Mutations in an antibody Fv against an HTH cro/C1-type domain-containing protein

Target, an HTH cro/C1-type domain-containing protein: MMKSHPHPGELLREDVLLPLGIEVTDAAQRLGMSRTALSRVINGHAGISPDLAIRLERAGVSTARFWMALQTNYELSRAEQRGQPAVQRLQAA

Starting Fv, with the heavy (H:) and light (L:) chains each numbered sequentially: VH: QVQLVQSGAEVKKPGSSVKVSCKASGGSIVFMAISWVRQAPGQGLEYLGWIALNNGGTKYNEKFKGRVTITADKSTSTAYMELSSLRSEDTAVYYCARRIVIMGRIISAFDYWGQGTMVTVSS VL: DVVMTQSPLSLPVTLGQPASISCRSSQSILDSDGSTDLYWFQQRPGQSPRRLIYKVSKRDSGVPDRFSGSGSGTDFTLKISRVEAEDVGVYYCMQYRGNPLTFGQGTKLEIK

Backbone model:
């Protein structure tokens, strides 16, 4: 089963860190953050912050805008799955 | 865990074309690309090209440019390789294999392979 | 194109003995960031290729530690410290820096 809107931190783990063979401690050091903070992100317990997105860009892993778009798409996808109440239009069709 | 499943064997006549599919499951399509590699009987491995599943970007080995077309269906996570103007020397097992590509940079290659598709070109 | 040349092309080995496979590139494949995209694959009879080693010396998950890779610049080596029966097959090196990517010719490992 393919995820269309994966958690960006899990994507960072699965498609960047693991394939490059970079351990969490080393990655955290290079990204200027604690191992615990990075661990929370890559295990899906925290989102990618704008600060982390910028650091990923400077570390040569895509662009900050791309990481923030992934985070946004993930959050929108989750909100769609939870469902929404009936919403009335604010303007005529 | 990624898995790649290819379409079944094909027997084709010279001058025709063949289209082989490769369906990915597991993982995410965001950075996934599919490469195509072939192996003639008793021979080594020969690279054909690749496609990024998320945006359809392609790159071809110049040796095959003009005869090979690689496409993808994002909604089914399936890549296709079509080889035209078939000759007997195109008889080979065709493999798909996964790459991870970010902004045109290859992060990892060929960590998962499909089972192979035998294409036989004979009169 | 970067040409990858393997030697030997045929490698008969006694069970339990070491094996060594050389791979040489026609030009340096060292990337500007100091990394080297040199990979090793194993193809057992009748099976799809399987990646063994990535980035010269890093073993993939599930690959026994008797396999090791080394080298730099243009000269690379895959070693098997003690050959086992399941190691029979063809071994390929591959470079990834140049376009197109290219494979070595393969080394057929057999048990004598």
């Amino acid at each position: 089963m393919m995820k269309s809107h994966p958690h960006p931190g899990e994507l960072l783990r699965e498609d960047v860190l693991l394939p490059l063979g970079i351990e969490v401690t080393d990655a955290a050091q290079r990204l200027g953050m604690s191992r615990t903070a990075l661990s929370r992100v890559i295990n899906g317990h925290a989102g990618i912050s704008p600060d982390l997105a910028i650091r990923l860009e400077r570390a040569g892993v895509s662009t900050a805008r791309f990481w923030m778009a992934l985070q946004t798409n993930y959050e929108l996808s989750r909100a769609e799955q939870r469902g929404q109440p009936a919403v009335q239009r604010l303007q005529a069709a | 865990q990624v898995q790649l499943v290819q379409s079944g064997a094909e027997v084709k006549k010279p001058g025709s074309s063949v289209k082989v599919s490769c369906k990915a499951s597991g993982g995410s399509i965001v950075f996934m690309a599919i490469s195509w590699v072939r192996q003639a009987p008793g021979q080594g491995l020969e690279y054909l090209g690749w496609i990024a599943l998320n945006n359809g970007g392609t790159k071809y080995n110049e040796k095959f440019k003009g005869r090979v077309t690689i496409t993808a269906d994002k909604s089914t996570s399936t890549a296709y390789m079509e080889l035209s103007s078939l000759r007997s020397e195109d008889t080979a097992v065709y493999y798909c294999a996964r790459r991870i590509v970010i902004m045109g940079r290859i992060i990892s290659a060929f960590d998962y392979w499909g089972q192979g598709t035998m294409v036989t070109v004979s009169s | 194109d970067v040409v990858m040349t393997q030697s030997p092309l045929s490698l008969p080995v006694t069970l339990g003995q070491p094996a060594s496979i050389s791979c040489r590139s026609s030009q340096s494949i060292l990337d500007s960031d100091g990394s080297t995209d040199l990979y090793w694959f194993q193809q057992r009879p009748g099976q799809s290729p399987r990646r063994l080693i990535y980035k010269v010396s890093k073993r993939d998950s599930g690959v026994p530690d008797r396999f090791s890779g080394s080298g730099s610049g243009t000269d690379f080596t895959l070693k098997i410290s003690r050959v086992e029966a399941e190691d029979v097959g063809v071994y390929y090196c591959m470079q990834y820096r140049g376009n197109p990517l290219t494979f070595g010719q393969g080394t057929k490992l057999e048990i004598k």

All structures and outcomes below were predicted by computation, and none was measured in an experiment.

Mutant 1. H:G57E + L:D37N + L:K55F improved the modelled interface over the starting design. In CDR-L2, L:Lys55 had only grazed target Leu20, whereas L:Phe55 packed against it, a natural pairing of nonpolar side chains. Neither H:57 in CDR-H2 nor L:37 in CDR-L1 had a lasting target contact before or after, and H:Gly26 lost its backbone hydrogen bond to target Met1. The new packing may have helped, but no mutation was tested alone. All three were carried forward in the incumbent, the best design so far.

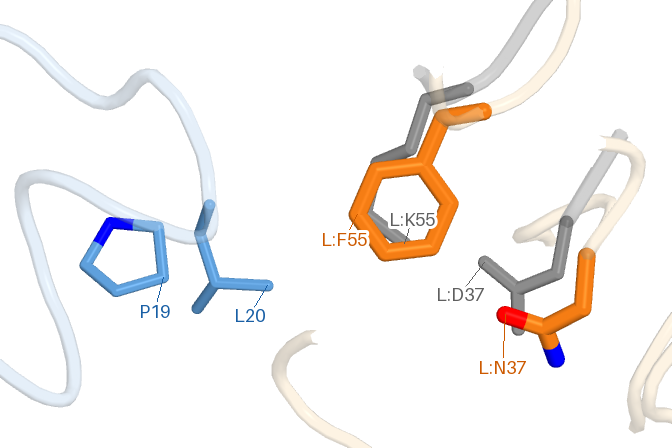
L:K55F and L:D37N with target Pro19 and Leu20, showing old side chains in gray, new ones in orange and target residues in blue. Only one of the repeated predictions is pictured each time, with dashes for its possible hydrogen bonds; only those that persist from model to model count as bonds in the text.

Mutant 2. With H:G27Y + H:S28F + L:K58F, the modelled interface deteriorated sharply. In the incumbent's CDR-H1, H:Gly27 shared a backbone hydrogen bond with target Lys3 and H:Ser28 lay against target Pro6, while L:Lys58 in CDR-L2 hydrogen-bonded to the backbone of target Leu20. The mutant could not be placed reliably on the target. Aromatic rings may have crowded CDR-H1, and a phenylalanine side chain cannot donate a hydrogen bond as lysine does.

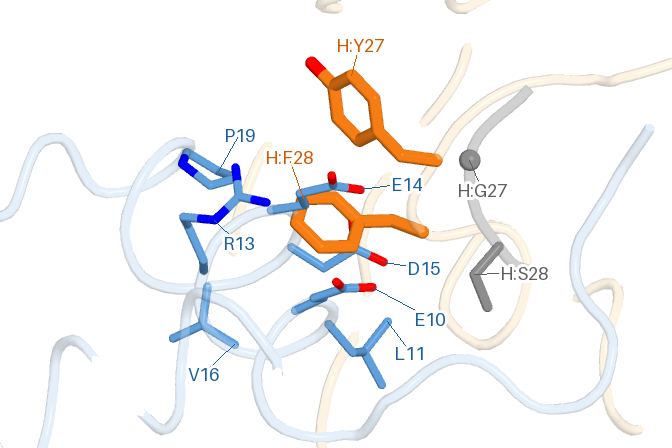
H:S28F and H:G27Y overlaid on the incumbent's pose, with target residues including Leu11, Glu14 and Asp15.

Mutant 3. H:F31E + H:I100N + L:F55W caused a large deterioration of the modelled interface. H:Phe31 in CDR-H1 had nestled against target Leu11, Phe66 and Trp67, H:Ile100 in CDR-H3 against target Asp15, and L:Phe55 against target Leu20. No dependable pose emerged for the mutant. A carboxylate would be expected to suit the hydrophobic patch at H:31 poorly, although the other mutations could also have contributed.

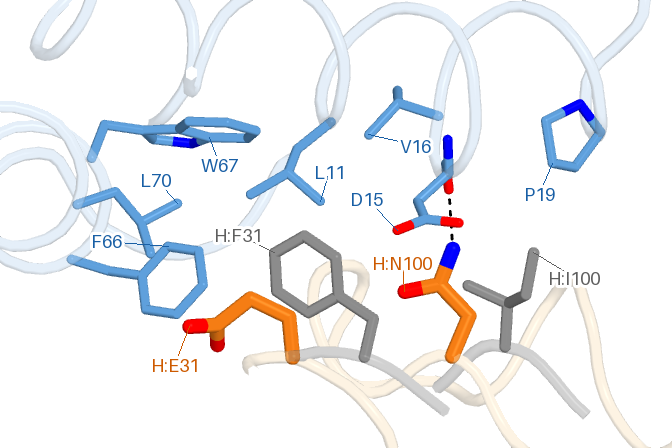
H:F31E and H:I100N with target residues including Leu11, Asp15, Phe66 and Trp67.

Mutant 4. H:N55D left the modelled interface essentially unchanged. This CDR-H2 position made no persistent contact with the target as either asparagine or aspartate, which probably explains why adding a negative charge mattered so little. The mutation was not kept.

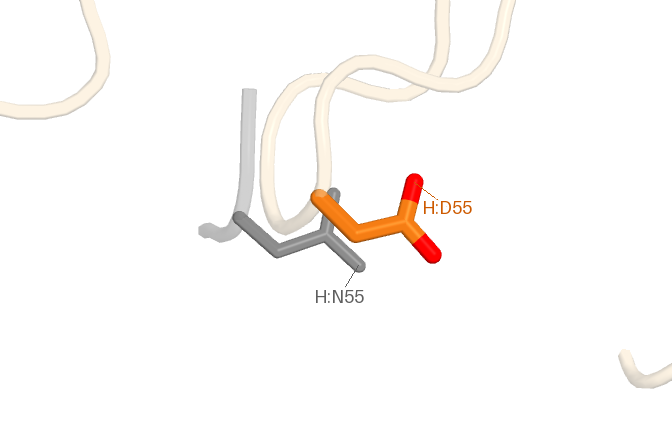
H:N55D, with no target residue near enough to be drawn.

Mutant 5. After H:F31L + H:I102T + L:K58W, the modelled interface deteriorated severely. The mutations removed the ring that met target Leu11, Phe66 and Trp67, the CDR-H3 isoleucine that rested on target Val61 and Ser62, and the lysine bonded to the backbone of target Leu20. The mutant's position was too uncertain to read new contacts. Less hydrophobic packing and a missing hydrogen bond were both plausible causes, and they could not be separated.

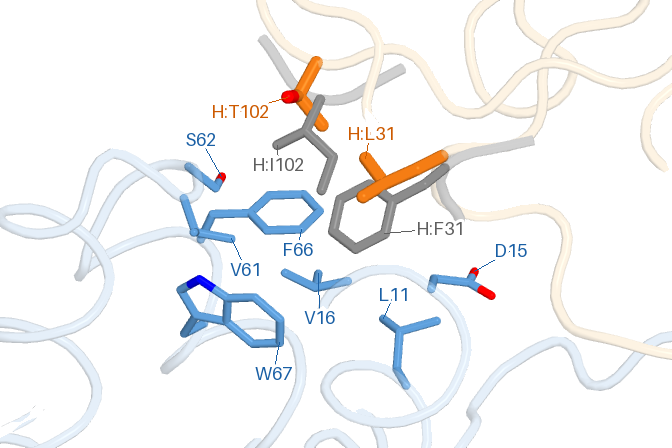
H:F31L and H:I102T overlaid on the incumbent's pose, with target residues including Leu11, Val61, Ser62 and Phe66.

Mutant 6. H:F31Y alone made the modelled interface deteriorate greatly, leaving no trustworthy pose. Tyrosine keeps the ring that had packed against target Leu11, Phe66 and Trp67 and adds only a hydroxyl. The result suggested that this patch, formed by helical residues, had either no room for the extra group or no partner to satisfy it once buried.

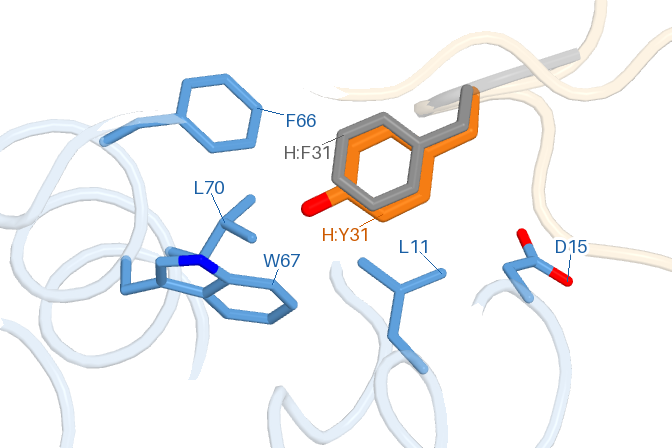
H:F31Y superimposed on the incumbent's pose, beside target Leu11, Asp15, Phe66, Trp67 and Leu70.

Mutant 7. Under H:G27A + H:S28N + H:S108T, the modelled interface deteriorated. H:Ala27 lacked the glycine's backbone hydrogen bond to target Lys3, while H:Asn28 still touched target Pro6. In CDR-H3, H:Thr108 packed against target Pro19, which the serine had only brushed. Elsewhere, H:Phe31 gained contact with target Asp15, but H:Val30 came away from target Pro6 and Leu70. CDR-H1 appeared to have shifted, perhaps because glycine permits backbone shapes that alanine disfavors, though that mutation was not isolated.

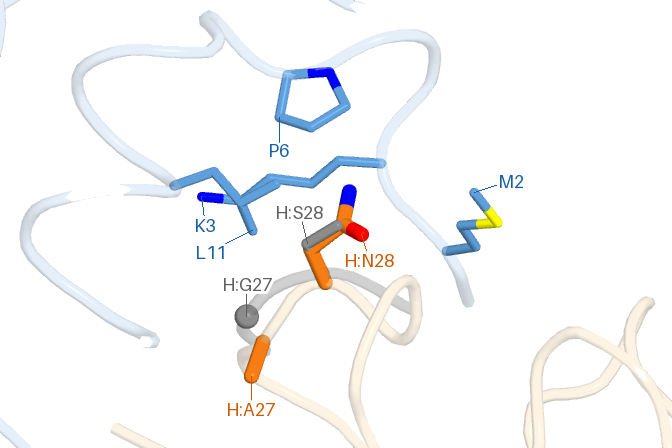
H:S28N and H:G27A with target Met2, Lys3, Pro6 and Leu11.

Mutant 8. H:F31K brought a steep deterioration in the modelled interface. A flexible, positively charged side chain replaced the ring against target Leu11, Phe66 and Trp67, and the Fv could no longer be positioned with confidence. The likely reasons were the loss of aromatic packing and the cost of taking a charge out of water.

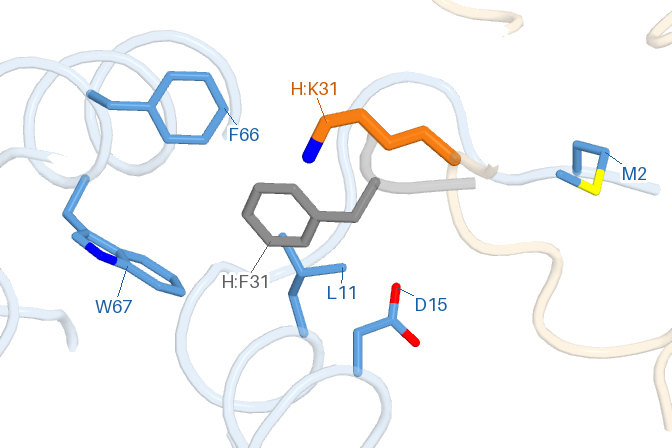
H:F31K laid over the incumbent's pose, with target Met2, Leu11, Asp15, Phe66 and Trp67.

Mutant 9. With H:F31V, the modelled interface deteriorated. H:Val31 kept contact with target Leu11 and added target Asp15, but did not reach target Phe66 or Trp67. H:Val30 also lost target Leu11. New contacts from H:Ile102 and H:Met103 to target Phe66, and from H:Ser108 to target Pro19, did not compensate. Valine did less harm than tyrosine or lysine, suggesting that the site tolerated an undersized nonpolar group more readily than a polar or charged one.

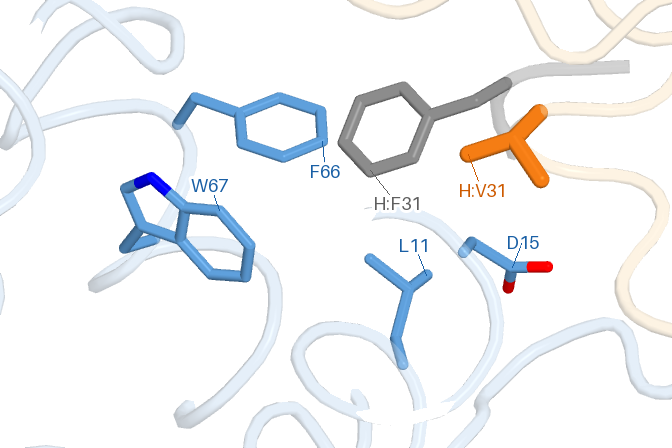
H:F31V beside target Leu11, Asp15, Phe66 and Trp67.

Mutant 10. H:S28A + H:V30M + L:F55K led to a major deterioration of the modelled interface, with no reliable placement. H:Ser28 had touched target Pro6, and H:Val30 had sat among target Pro6, Leu11, Phe66 and Leu70, where the longer methionine may not have fitted. L:F55K also gave up the ring on target Leu20 for the starting lysine. The share of each mutation remained unknown.

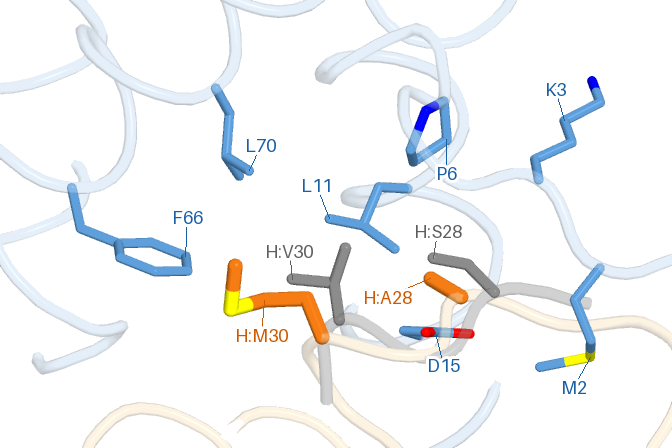
H:V30M and H:S28A overlaid on the incumbent's pose, with target residues including Pro6, Leu11, Phe66 and Leu70.

Mutant 11. When H:S28L + H:V30W + H:I107R was introduced, the modelled interface deteriorated drastically. The new contacts could not be established. Leucine and tryptophan added bulk where H:Ser28 and H:Val30 had met target Pro6, possibly overfilling the valine's hydrophobic niche. In CDR-H3, arginine put a charge where H:Ile107 had leaned on target Leu20, another possible mismatch.

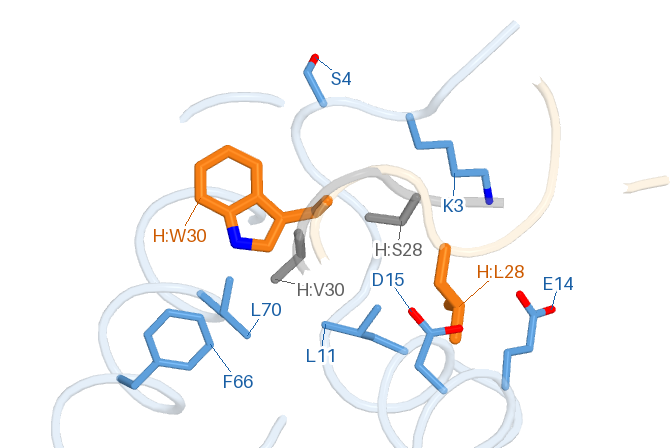
H:V30W and H:S28L superimposed on the incumbent's pose, with target residues including Lys3, Leu11, Phe66 and Leu70.

Mutant 12. H:R99T improved the modelled interface. Neither arginine nor threonine at this CDR-H3 position held a stable contact with the target, and the gains appeared elsewhere. H:Ser108 now packed against target Pro19 and hydrogen-bonded to its backbone, and L:Lys58 added a hydrogen bond to the backbone of target Gly21. The smaller, uncharged residue may have let the binder's loops settle more closely on this stretch. The mutant became the incumbent.

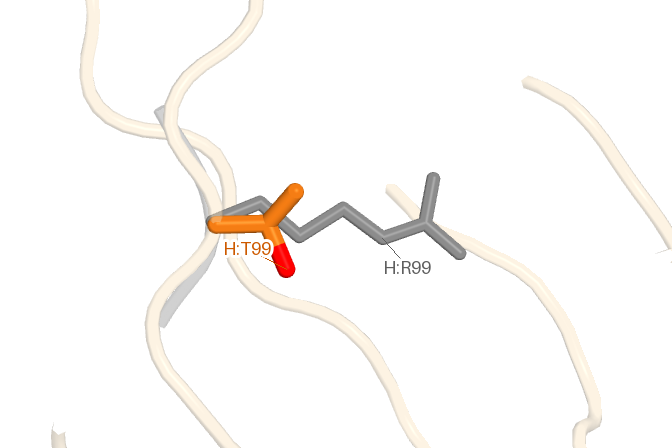
H:R99T, with no target residue close enough to appear.

Mutant 13. L:Y54L made the modelled interface deteriorate. The framework residue L:Tyr54 had rested on target Gly21, whereas leucine contacted target Leu20 instead. L:Lys58 also lost its hydrogen bonds to the backbone of target Leu20 and Gly21. A flat ring can lie close against glycine, and the tyrosine may thereby have held the nearby lysine within bonding reach.

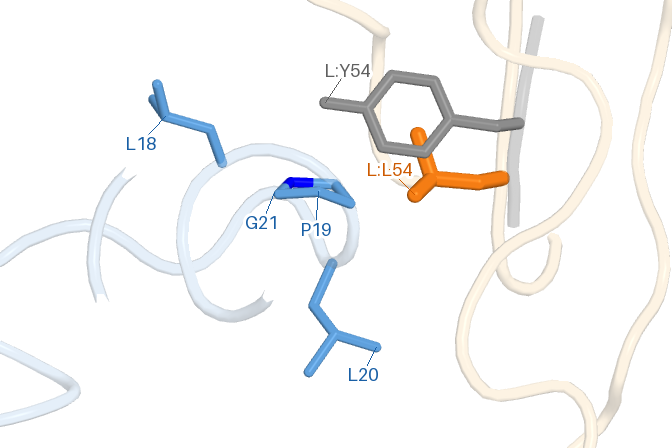
L:Y54L with target Leu18, Pro19, Leu20 and Gly21.

Mutant 14. Following H:I102F, the modelled interface deteriorated sharply. H:Ile102 had packed against target Val61 and Ser62; phenylalanine kept the former and exchanged the latter for target Val16. A rigid ring may have fitted this target loop less well than a branched aliphatic side chain, but the modest change in contacts did not explain so large a loss.

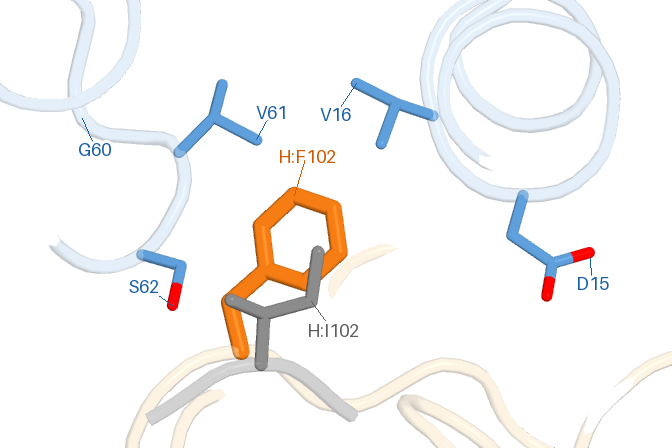
H:I102F among target Asp15, Val16, Gly60, Val61 and Ser62.

Mutant 15. H:F31Y, now made in the incumbent carrying H:R99T, again produced a severe deterioration of the modelled interface. Here H:Phe31 had touched target Val16 as well as Leu11, Phe66 and Trp67, and the tyrosine mutant had no dependable pose. The same result in both backgrounds supported the inference that a hydroxyl did not suit this nonpolar site.

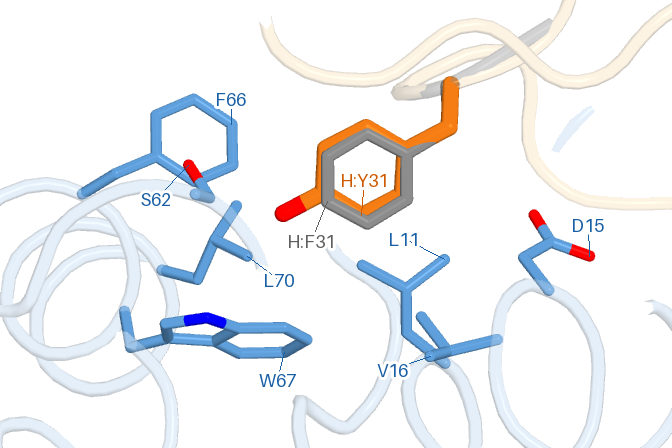
H:F31Y laid over the incumbent's pose, with target residues including Leu11, Val16, Phe66 and Trp67.

Mutant 16. With H:F31L + H:R98Y + H:S108G, the modelled interface deteriorated greatly, and the mutant's placement was uncertain. Leucine removed the ring from the hydrophobic patch, and glycine removed the side chain of H:Ser108, a residue that had packed and hydrogen-bonded at target Pro19. H:Arg98 in CDR-H3 had only skimmed target Asp15. As in mutant 5, leucine at H:31 came with other mutations, so its own effect was unresolved.

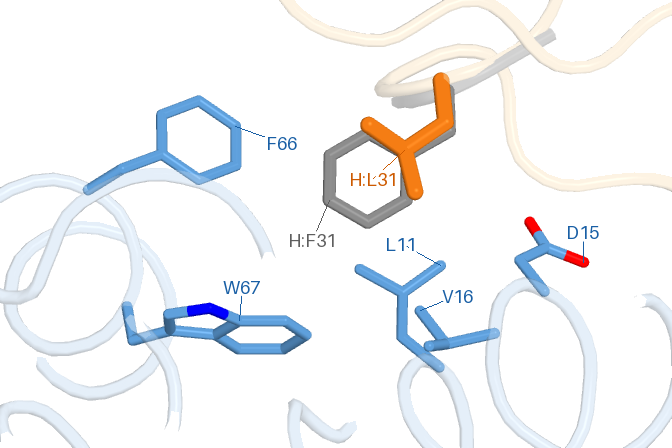
H:F31L overlaid on the incumbent's pose, with target Leu11, Asp15, Val16, Phe66 and Trp67.

Mutant 17. H:G27Y + H:R98N + H:R105N resulted in a large deterioration of the modelled interface. H:Gly27 had made the backbone hydrogen bond to target Lys3, H:Arg98 had marginal contact with target Asp15, and H:Arg105 in CDR-H3 had no lasting contact. No reliable pose was obtained. Losing the glycine's flexibility would be consistent with mutants 2 and 7, but replacing the arginines could also have altered CDR-H3.

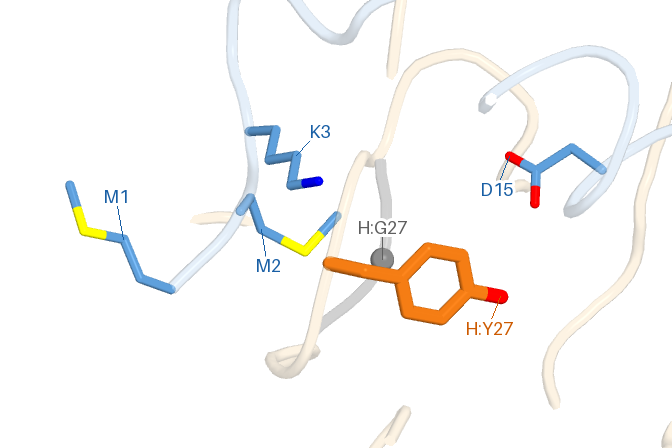
H:G27Y superimposed on the incumbent's pose, beside target Met1, Met2, Lys3 and Asp15.

The best design overall was mutant 12, carrying H:G57E + H:R99T + L:D37N + L:K55F. Its modelled interface improved greatly on that of the starting design and was predicted with moderate confidence.

Final Fv: VH: QVQLVQSGAEVKKPGSSVKVSCKASGGSIVFMAISWVRQAPGQGLEYLGWIALNNGETKYNEKFKGRVTITADKSTSTAYMELSSLRSEDTAVYYCARTIVIMGRIISAFDYWGQGTMVTVSS VL: DVVMTQSPLSLPVTLGQPASISCRSSQSILDSDGSTNLYWFQQRPGQSPRRLIYFVSKRDSGVPDRFSGSGSGTDFTLKISRVEAEDVGVYYCMQYRGNPLTFGQGTKLEIK

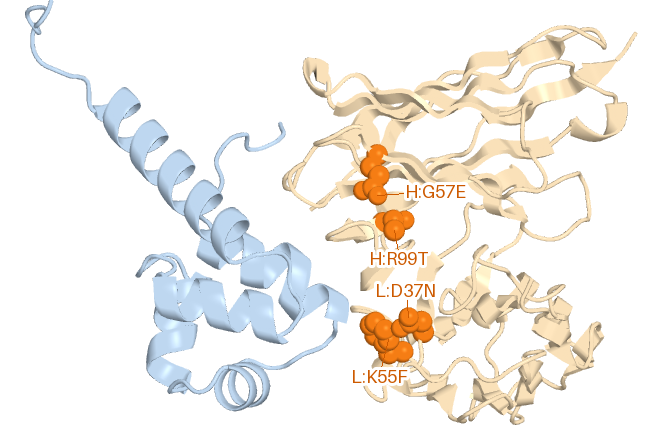
The whole final complex, with the target in pale blue, the binder in pale orange and side chains that differ from the start as orange spheres.

The predictions favored a binder that covered the target's hydrophobic patch with closely fitting nonpolar side chains. H:Phe31 met target Leu11, Val16, Phe66 and Trp67, and no replacement matched it: valine did worse, and tyrosine and lysine far worse. Beside it, compact H:Val30 met target Pro6, Leu11, Phe66 and Leu70, while H:Gly27 bonded to the backbone of target Lys3. Every mutant that enlarged either fared worse, although always with other mutations present. H:Ile29 and H:Met32, both on target Met2, were never varied.

Along target Pro19 to Gly21, the predictions favored nonpolar packing combined with hydrogen bonds to the target's backbone. H:Ile100, H:Ile107, L:Tyr54 and L:Phe55 supplied packing, and H:Ser108 and L:Lys58 supplied the bonds. Threonine was preferred to arginine at H:99, apparently through an indirect effect. At target Val61 to Thr63, covered by H:Ile102 and H:Met103, isoleucine was strongly preferred to phenylalanine at H:102. The changes to avoid, on these predictions, were polarity, charge or a much smaller side chain at H:31, phenylalanine at H:102, leucine at L:54 and, less certainly, added bulk at H:27 or H:30 and aromatic replacements for L:Lys58.